# Refining an antibody Fv against a DivIVA domain-containing protein

The target is a DivIVA domain-containing protein from *Acrocarpospora macrocephala*.

Target sequence: MGAKLFDVVLRGYSRHQVDALWARLEANEITSDELQEVALEVVMRGYDRHQVHAALLDEIKRLKERSEG

Starting Fv, numbered sequentially along each chain: VH: QVQLQQPGAELVKPGASVKLSCKASGYIFDMGAMHWVKQRPGRGLEWIGRINTYFDLTAYNEKFKSKATLTVDKPSSTAYMALSSLTSADSAVYYCARFLTQGYGKDIYWGQGTTLTVSS VL: QAVVTQESALTTSPGETVTLTCRSSTGPVTIRRGANWVQEKPDHLFTGLIGGTLLRVPGVPARFSGSLIGDKAALTITGGQTEDEAIYFCALWYKNQWVFGGGTKLTVL

A model of the two together, with the target as the first chain:
Amino acid sequence: MGAKLFDVVLRGYSRHQVDALWARLEANEITSDELQEVALEVVMRGYDRHQVHAALLDEIKRLKERSEG
Amino acid sequence: QVQLQQPGAELVKPGASVKLSCKASGYIFDMGAMHWVKQRPGRGLEWIGRINTYFDLTAYNEKFKSKATLTVDKPSSTAYMALSSLTSADSAVYYCARFLTQGYGKDIYWGQGTTLTVSS
Amino acid sequence: QAVVTQESALTTSPGETVTLTCRSSTGPVTIRRGANWVQEKPDHLFTGLIGGTLLRVPGVPARFSGSLIGDKAALTITGGQTEDEAIYFCALWYKNQWVFGGGTKLTVL
């Protein structure tokens, strides 16, 4: 488990919210169902949205596979 | 400013199907979930389901799993709910809405609703 | 399965504080239940007030607040106004489902 690195761009997802979300993910404190309900705020100088989306999809799949196993 | 635009009314015959639309404007239609809600007089609000608009991942109220199908067209920022095998019990106002979950994000939005009338 | 219960009606007066509650049949309401509070005015005009149990939607007057009181989610209107007369619904998340309460009709006299 390592820190997730995302590029900072002019308009992206709140770094605050993404970092908090990843802290919960790394602590195993969020389920796949809960993660699918997440909405993130677009702000100035936030994380690249495409990178965050790709990482979220990977986490959703990972958590779903664990709950089925 | 964010708006969820729905047609005001739909009139259909029993046994038919209908596809209700919800066009989002004023924000980027790529994160979060679009929810659908049914309101009948004296019956309050019933959650039908939601679709995560970026990932096309759905969840449904069990009562509506065989009745409703949720889809999204990302290029047009439009969410859809198809209702099948319509009966008089399906006559209601149907809303699309954004909910605010678990402290991520800030906004709740409701469409003004589509009044669906199922009548011979 | 899960039933979400709200007071059917409450009456208050301008300037008074009133608290609406939202109870779940499946057990105590926690932050993770994601309580959403919405206001309905005629004709079918819905305005979101509180989401994520505690978070006031931007632009919603500060007199509206969300909280947990005992085992329930709560919406408190501090110093209610005549325009607050409306029906208030809560929705709770549980096991990939959202369930609405029956709504509270608030009368301001």

All structures and outcomes here are computed predictions, and none has been confirmed by experiment.

## CDR-H3, CDR-H2 and the neighbouring light chain

What does R to D at heavy-chain position 98 do?

Prediction: The design ranks lower than the start, which remains the working design. The arginine, at the base of CDR-H3, only grazes target A39, and aspartate makes no lasting contact. So small a direct change hardly explains the result, though reversing the charge may affect how the loop sits.

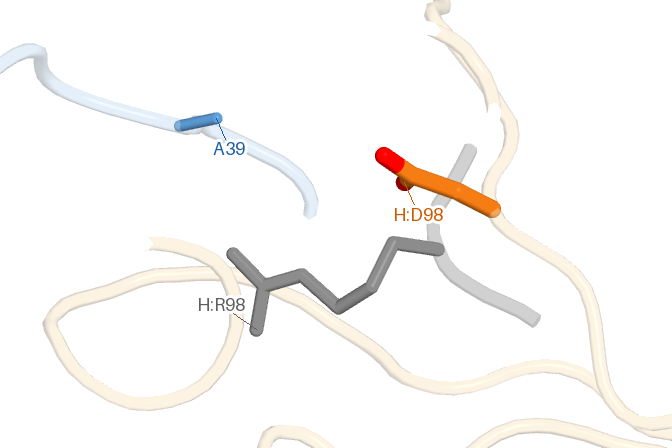
R to D at heavy-chain position 98 near target A39, with the old side chain gray, the new one orange and target residues blue. Dashes in these pictures mark polar contacts in a single prediction; the text goes by what most predictions agree on, which may be fewer bonds.

How does Y to D at heavy-chain position 54 fare?

Prediction: It underperforms badly in silico and is dropped. The CDR-H2 tyrosine rests against target H53. Aspartate keeps that contact and adds a hydrogen bond to the histidine, but its short side chain may cover too little surface to stand in for the ring.

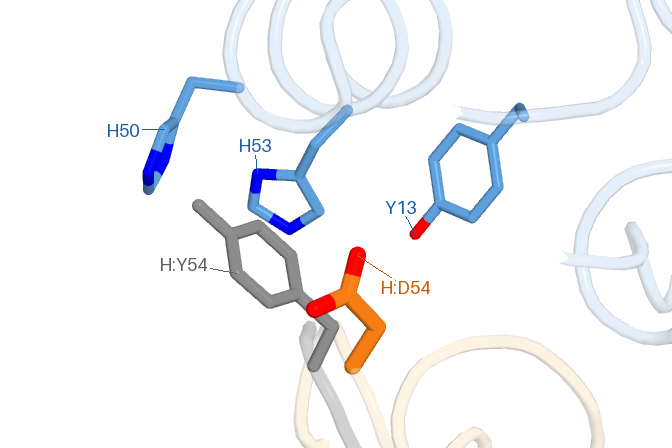
Y to D at heavy-chain position 54, with target Y13, H50 and H53.

What follows from Q to F at heavy-chain position 102?

Prediction: The replacement is predicted to be harmless, but brings no clear gain and is not kept. The CDR-H3 glutamine hydrogen-bonds to target R24. Phenylalanine bonds to R24 through its backbone and also leans on target E34, apparently an even trade.

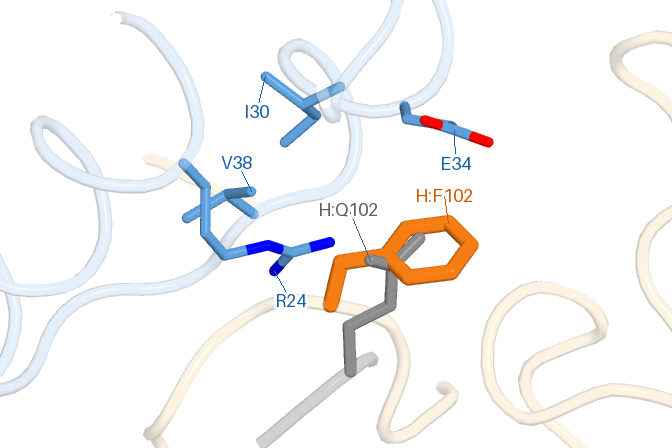
Q to F at heavy-chain position 102, with target R24, I30, E34 and V38.

What about W to D at light-chain position 93?

Prediction: This design is inferior by the score, so tryptophan stays. Its ring, in CDR-L3, lies across target D33, E34 and E37, an acidic stretch of helix. Aspartate gives up that packing and brings a negative charge close to E37, which probably repels it.

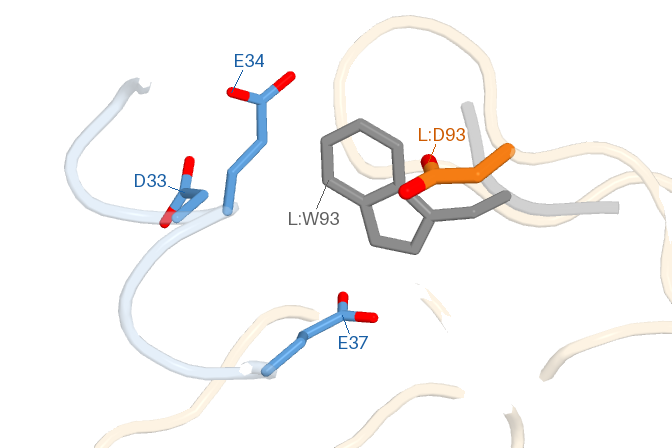
W to D at light-chain position 93, with target D33, E34 and E37.

What happens with Y to E at heavy-chain position 54, L to T at 100 and T to A at 101?

Prediction: The combination outperforms the start in silico and becomes the working design. Glutamate maintains the packing against target H53. In CDR-H3, heavy-chain T100 touches target A39 and hydrogen-bonds to the backbone of target E37, where leucine had no stable contact. Heavy-chain A101 still meets E37 but loses the earlier threonine's bond to that backbone, so the bond effectively moves one position along the loop. No single replacement can take the credit.

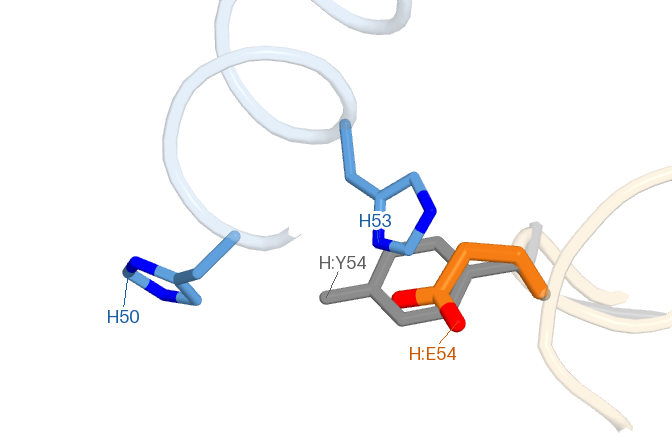
Y to E at heavy-chain position 54, with target H50 and H53.

How do N to D at heavy-chain position 52, F to R at 55, L to F at 57 and F to L at 99 work together?

Prediction: The design ranks far lower and is discarded. Beforehand, heavy-chain N52 bonds to the backbone of target Q36, and heavy-chain F55 covers target H53, L56, L57 and I60. Heavy-chain L57 meets target Q36 and I60, while heavy-chain F99 brushes target E37. The variant cannot be placed reliably, so its contacts are unknown. Putting arginine on a largely hydrophobic patch is one plausible cause.

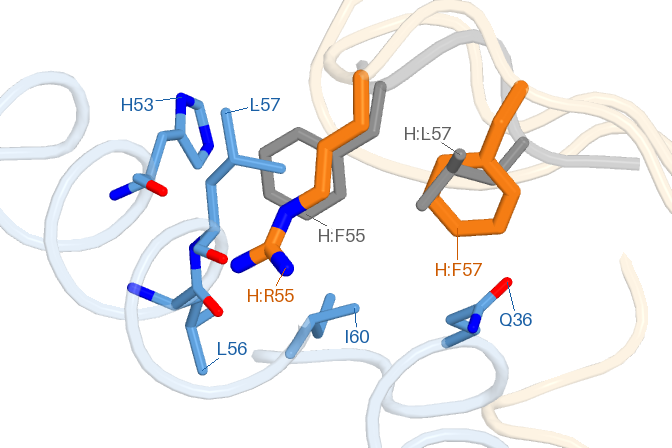
F to R at heavy-chain position 55 and L to F at 57, overlaid on the earlier pose with target Q36, H53, L56, L57 and I60.

## CDR-L3 and the acidic helix

What does W to R at light-chain position 93 do?

Prediction: It is predicted to be helpful and joins the working design. Where tryptophan simply packs against the acidic stretch, arginine forms a salt bridge with target E37, bonds to the backbone of target D33 and still lies against target E34. Together with the aspartate result, this suggests that charge matters here.

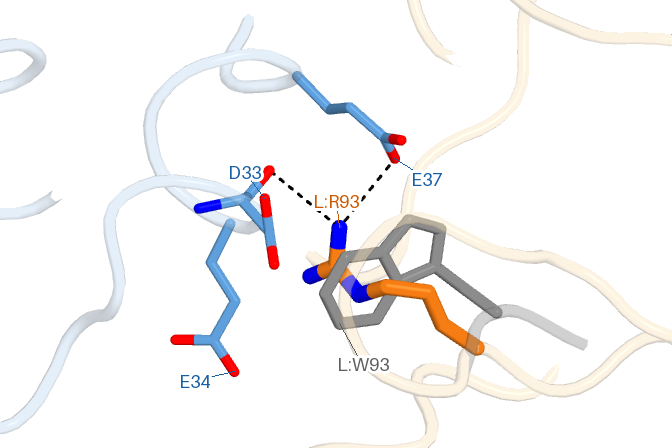
W to R at light-chain position 93, with target D33, E34 and E37.

And N to L at light-chain position 96?

Prediction: The design is far inferior by the score, and asparagine stays. Both side chains touch target D33, but leucine may be a poor neighbour for a carboxylate. Nearby, light-chain R93 trades its bridge to target E37 and its backbone bond for bridges to target D33 and E34. These changes do not clearly account for so large a drop.

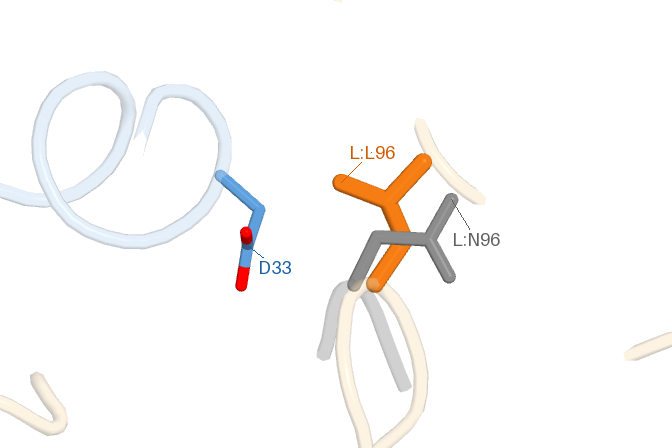
N to L at light-chain position 96, beside target D33.

## CDR-H1 and the surrounding loops

What is the effect of G to Y at heavy-chain position 32?

Prediction: It is predicted to be very harmful and is rejected. This CDR-H1 glycine sits just within reach of target E37, V38 and A39. With tyrosine, no dependable arrangement of the complex emerges, perhaps because there is no room for a ring.

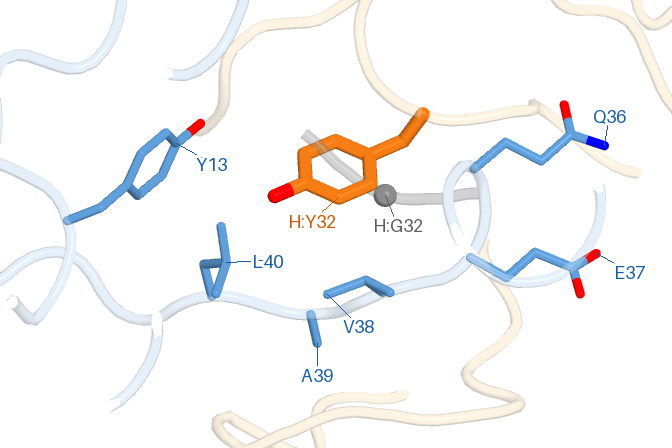
G to Y at heavy-chain position 32, with target Y13 and Q36 through L40.

How does Y to I at heavy-chain position 104 compare?

Prediction: It ranks about level with the working design, which keeps tyrosine. The CDR-H3 ring touches target Q17, whereas isoleucine reaches target Q17, L21 and R24. Touching more residues does not necessarily improve a design.

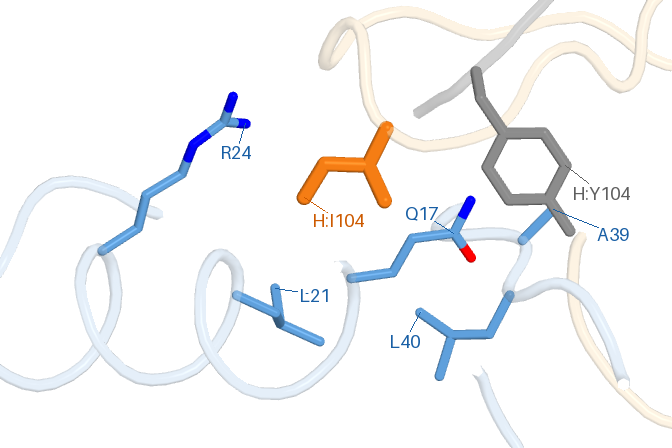
Y to I at heavy-chain position 104, with the old binder overlaid on the new pose near target Q17, L21 and R24.

What comes of G to L at heavy-chain position 32, A to S at 33, H to R at 35 and E to D at 54?

Prediction: The set strongly underperforms in silico and is not adopted. Leucine lacks even glycine's faint contacts, and serine only skims target Q36 and E37 where alanine packed against E37. Arginine turns histidine's marginal contact with E37 into a salt bridge. Aspartate, like glutamate, touches and hydrogen-bonds to target H53. Positions 32 and 54 are both suspects, given the earlier single replacements, but the blame cannot be assigned.

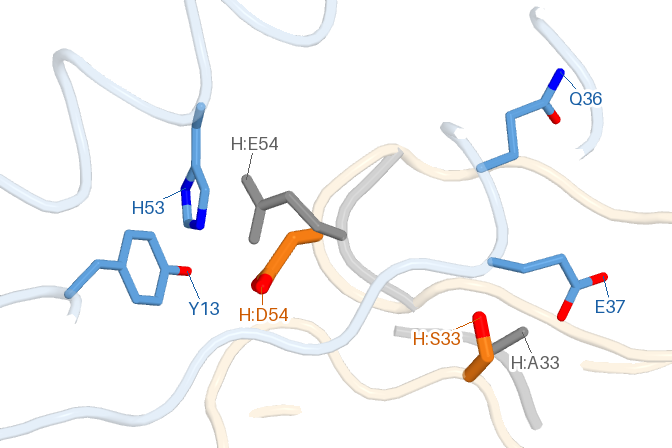
E to D at heavy-chain position 54 and A to S at 33, with target Y13, Q36, E37 and H53.

What if D to I at heavy-chain position 30, E to S at 54 and F to N at 55 accompany R to N at light-chain position 93?

Prediction: This design ranks much lower and is set aside. In the working design, heavy-chain D30 pairs with target R49 and bonds to target Y13, heavy-chain E54 and F55 engage the helix bearing target H53, and light-chain R93 pairs with target E37. The variant has no trustworthy placement. Removing both charge pairs along with a hydrophobic ring may leave too few anchors.

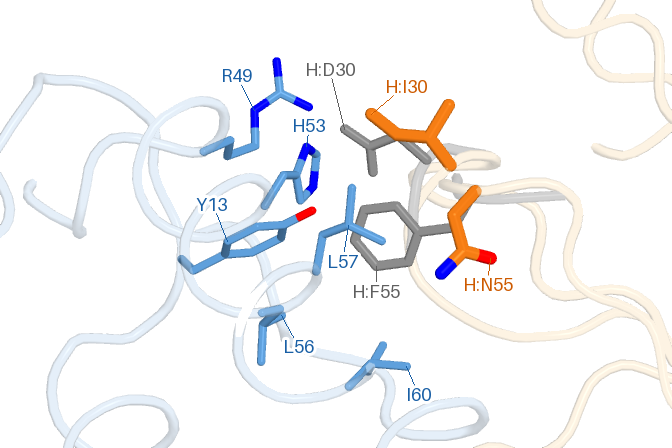
F to N at heavy-chain position 55 and D to I at 30, overlaid on the earlier pose with target Y13, R49, H53, L56, L57 and I60.

What does D to E at heavy-chain position 30 do alone?

Prediction: The two designs are comparable by the score, and aspartate is retained. The longer glutamate leaves target Y13, R49 and H53 to rest on target V42. Meanwhile, heavy-chain M31 gains packing and a backbone hydrogen bond with target L40, which may offset the lost salt bridge.

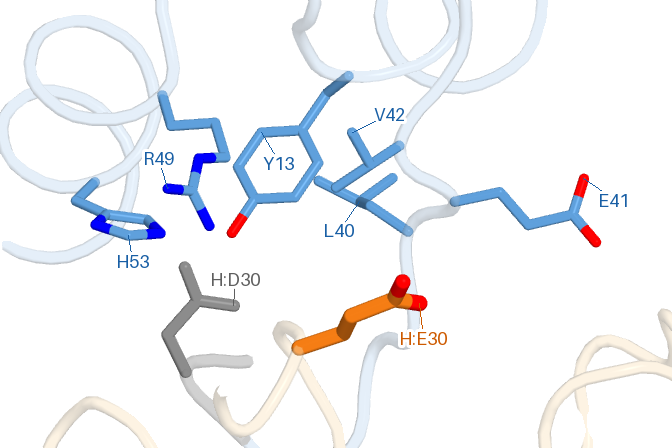
D to E at heavy-chain position 30, with target Y13, L40, V42, R49 and H53.

## Both chains around target D33 to A39

How do G to P at heavy-chain position 52's neighbour loop site 32 and N to D at heavy-chain position 52 fare with R to K at light-chain position 93?

Prediction: Together they are predicted to be highly harmful, and none is kept. The original residues approach target E37 to A39, bond to the backbone of target Q36 and bridge to E37, respectively. The new complex is too uncertain to read. Lysine preserves the charge, whereas proline restricts the backbone and aspartate lacks asparagine's hydrogen-bond donor, but any of them could contribute.

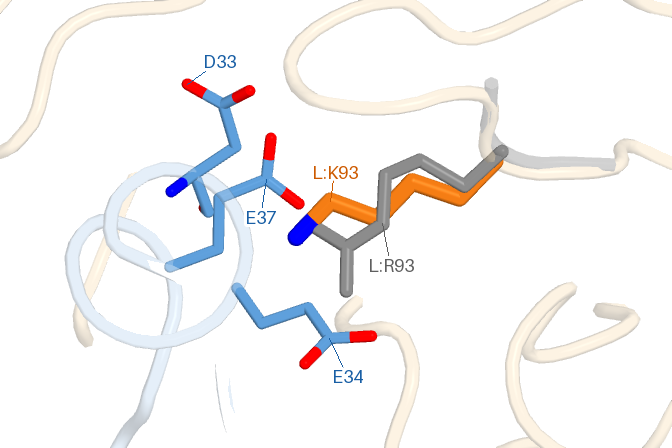
R to K at light-chain position 93, overlaid on the earlier pose with target D33, E34 and E37.

What about M to Y at heavy-chain position 31 and Q to G at 102, with G to Y at light-chain position 34 and R to Y at 93?

Prediction: This design is superior by the score and becomes the working design. Heavy-chain Y31 keeps methionine's contacts with target H53 and L56, exchanges target Y13 for V38, and bonds to the backbone of target L35. Heavy-chain G102 loses glutamine's bond to target R24. Light-chain Y34, where glycine had no regular contact, now bonds to target R24 and E34 and packs against the latter. Light-chain Y93 stays against E34 but gives up arginine's salt bridge and backbone bond. Shrinking heavy-chain residue 102 may make room for light-chain Y34, although no replacement is tested separately.

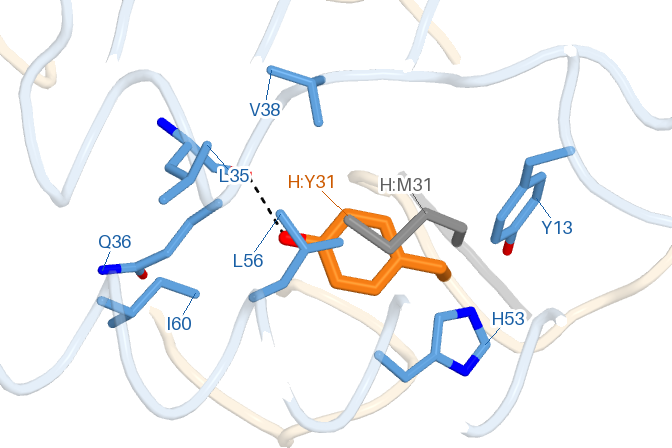
M to Y at heavy-chain position 31, with target Y13, L35, V38, H53 and L56.

In this setting, what does G to Y at heavy-chain position 32 do?

Prediction: It again ranks far lower, so glycine stays. Glycine now lightly touches target Q36 and V38, and the tyrosine variant again cannot be positioned with confidence. The same result in two backgrounds supports the inference that this site lacks space or needs glycine's flexibility.

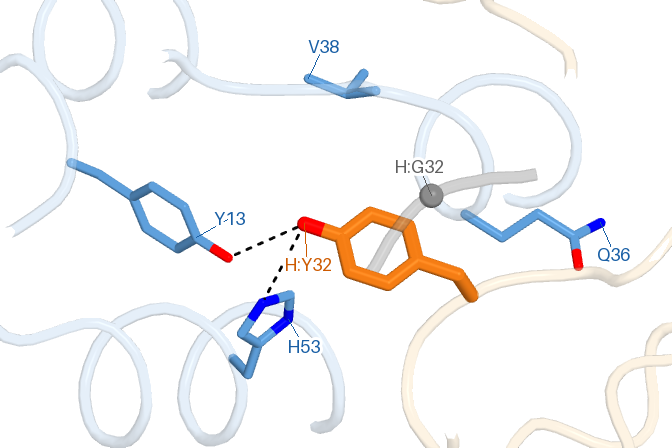
G to Y at heavy-chain position 32, with target Y13, Q36, V38 and H53.

## The interface as a whole

The best design ranks far higher than the start and has a confidently predicted interface. It carries heavy-chain Y31, E54, T100, A101 and G102, with light-chain Y34 and Y93.

Final sequence: VH: QVQLQQPGAELVKPGASVKLSCKASGYIFDYGAMHWVKQRPGRGLEWIGRINTEFDLTAYNEKFKSKATLTVDKPSSTAYMALSSLTSADSAVYYCARFTAGGYGKDIYWGQGTTLTVSS VL: QAVVTQESALTTSPGETVTLTCRSSTGPVTIRRYANWVQEKPDHLFTGLIGGTLLRVPGVPARFSGSLIGDKAALTITGGQTEDEAIYFCALYYKNQWVFGGGTKLTVL

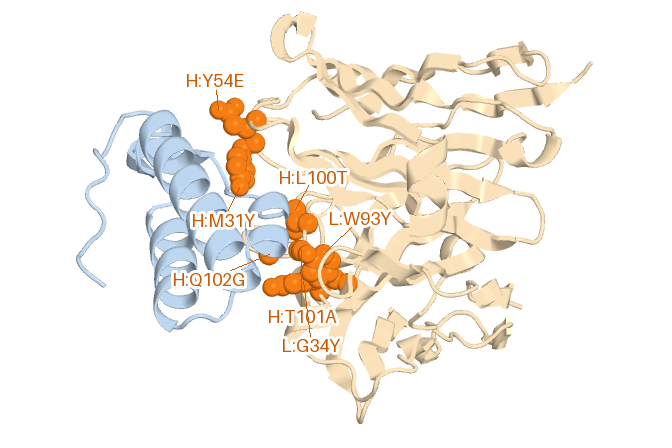
The final complex, with the target pale blue, the binder pale orange and side chains that differ from the start as orange spheres.

Along the target's acidic helix, the predictions favor positive or hydrogen-bonding partners. Heavy-chain R50 bridges to target D33 and E37, and light-chain R32 to target E34, while heavy-chain N52 and light-chain Y34 and W98 supply hydrogen bonds. Light-chain position 93 suits arginine, or tyrosine in the final combination.

On the target helix from H53 to I60, the favored design uses aromatic and hydrophobic side chains at heavy-chain positions 31, 55 and 57, with heavy-chain D30 pairing with target R49 nearby. Small residues at heavy-chain positions 100 and 101 fit against target A39 and E37. Heavy-chain positions 30, 102 and 104 tolerate the single replacements tried.

The predictions argue for keeping heavy-chain G32, and for avoiding leucine at light-chain position 96 and aspartate at light-chain position 93 or heavy-chain positions 54 and 98.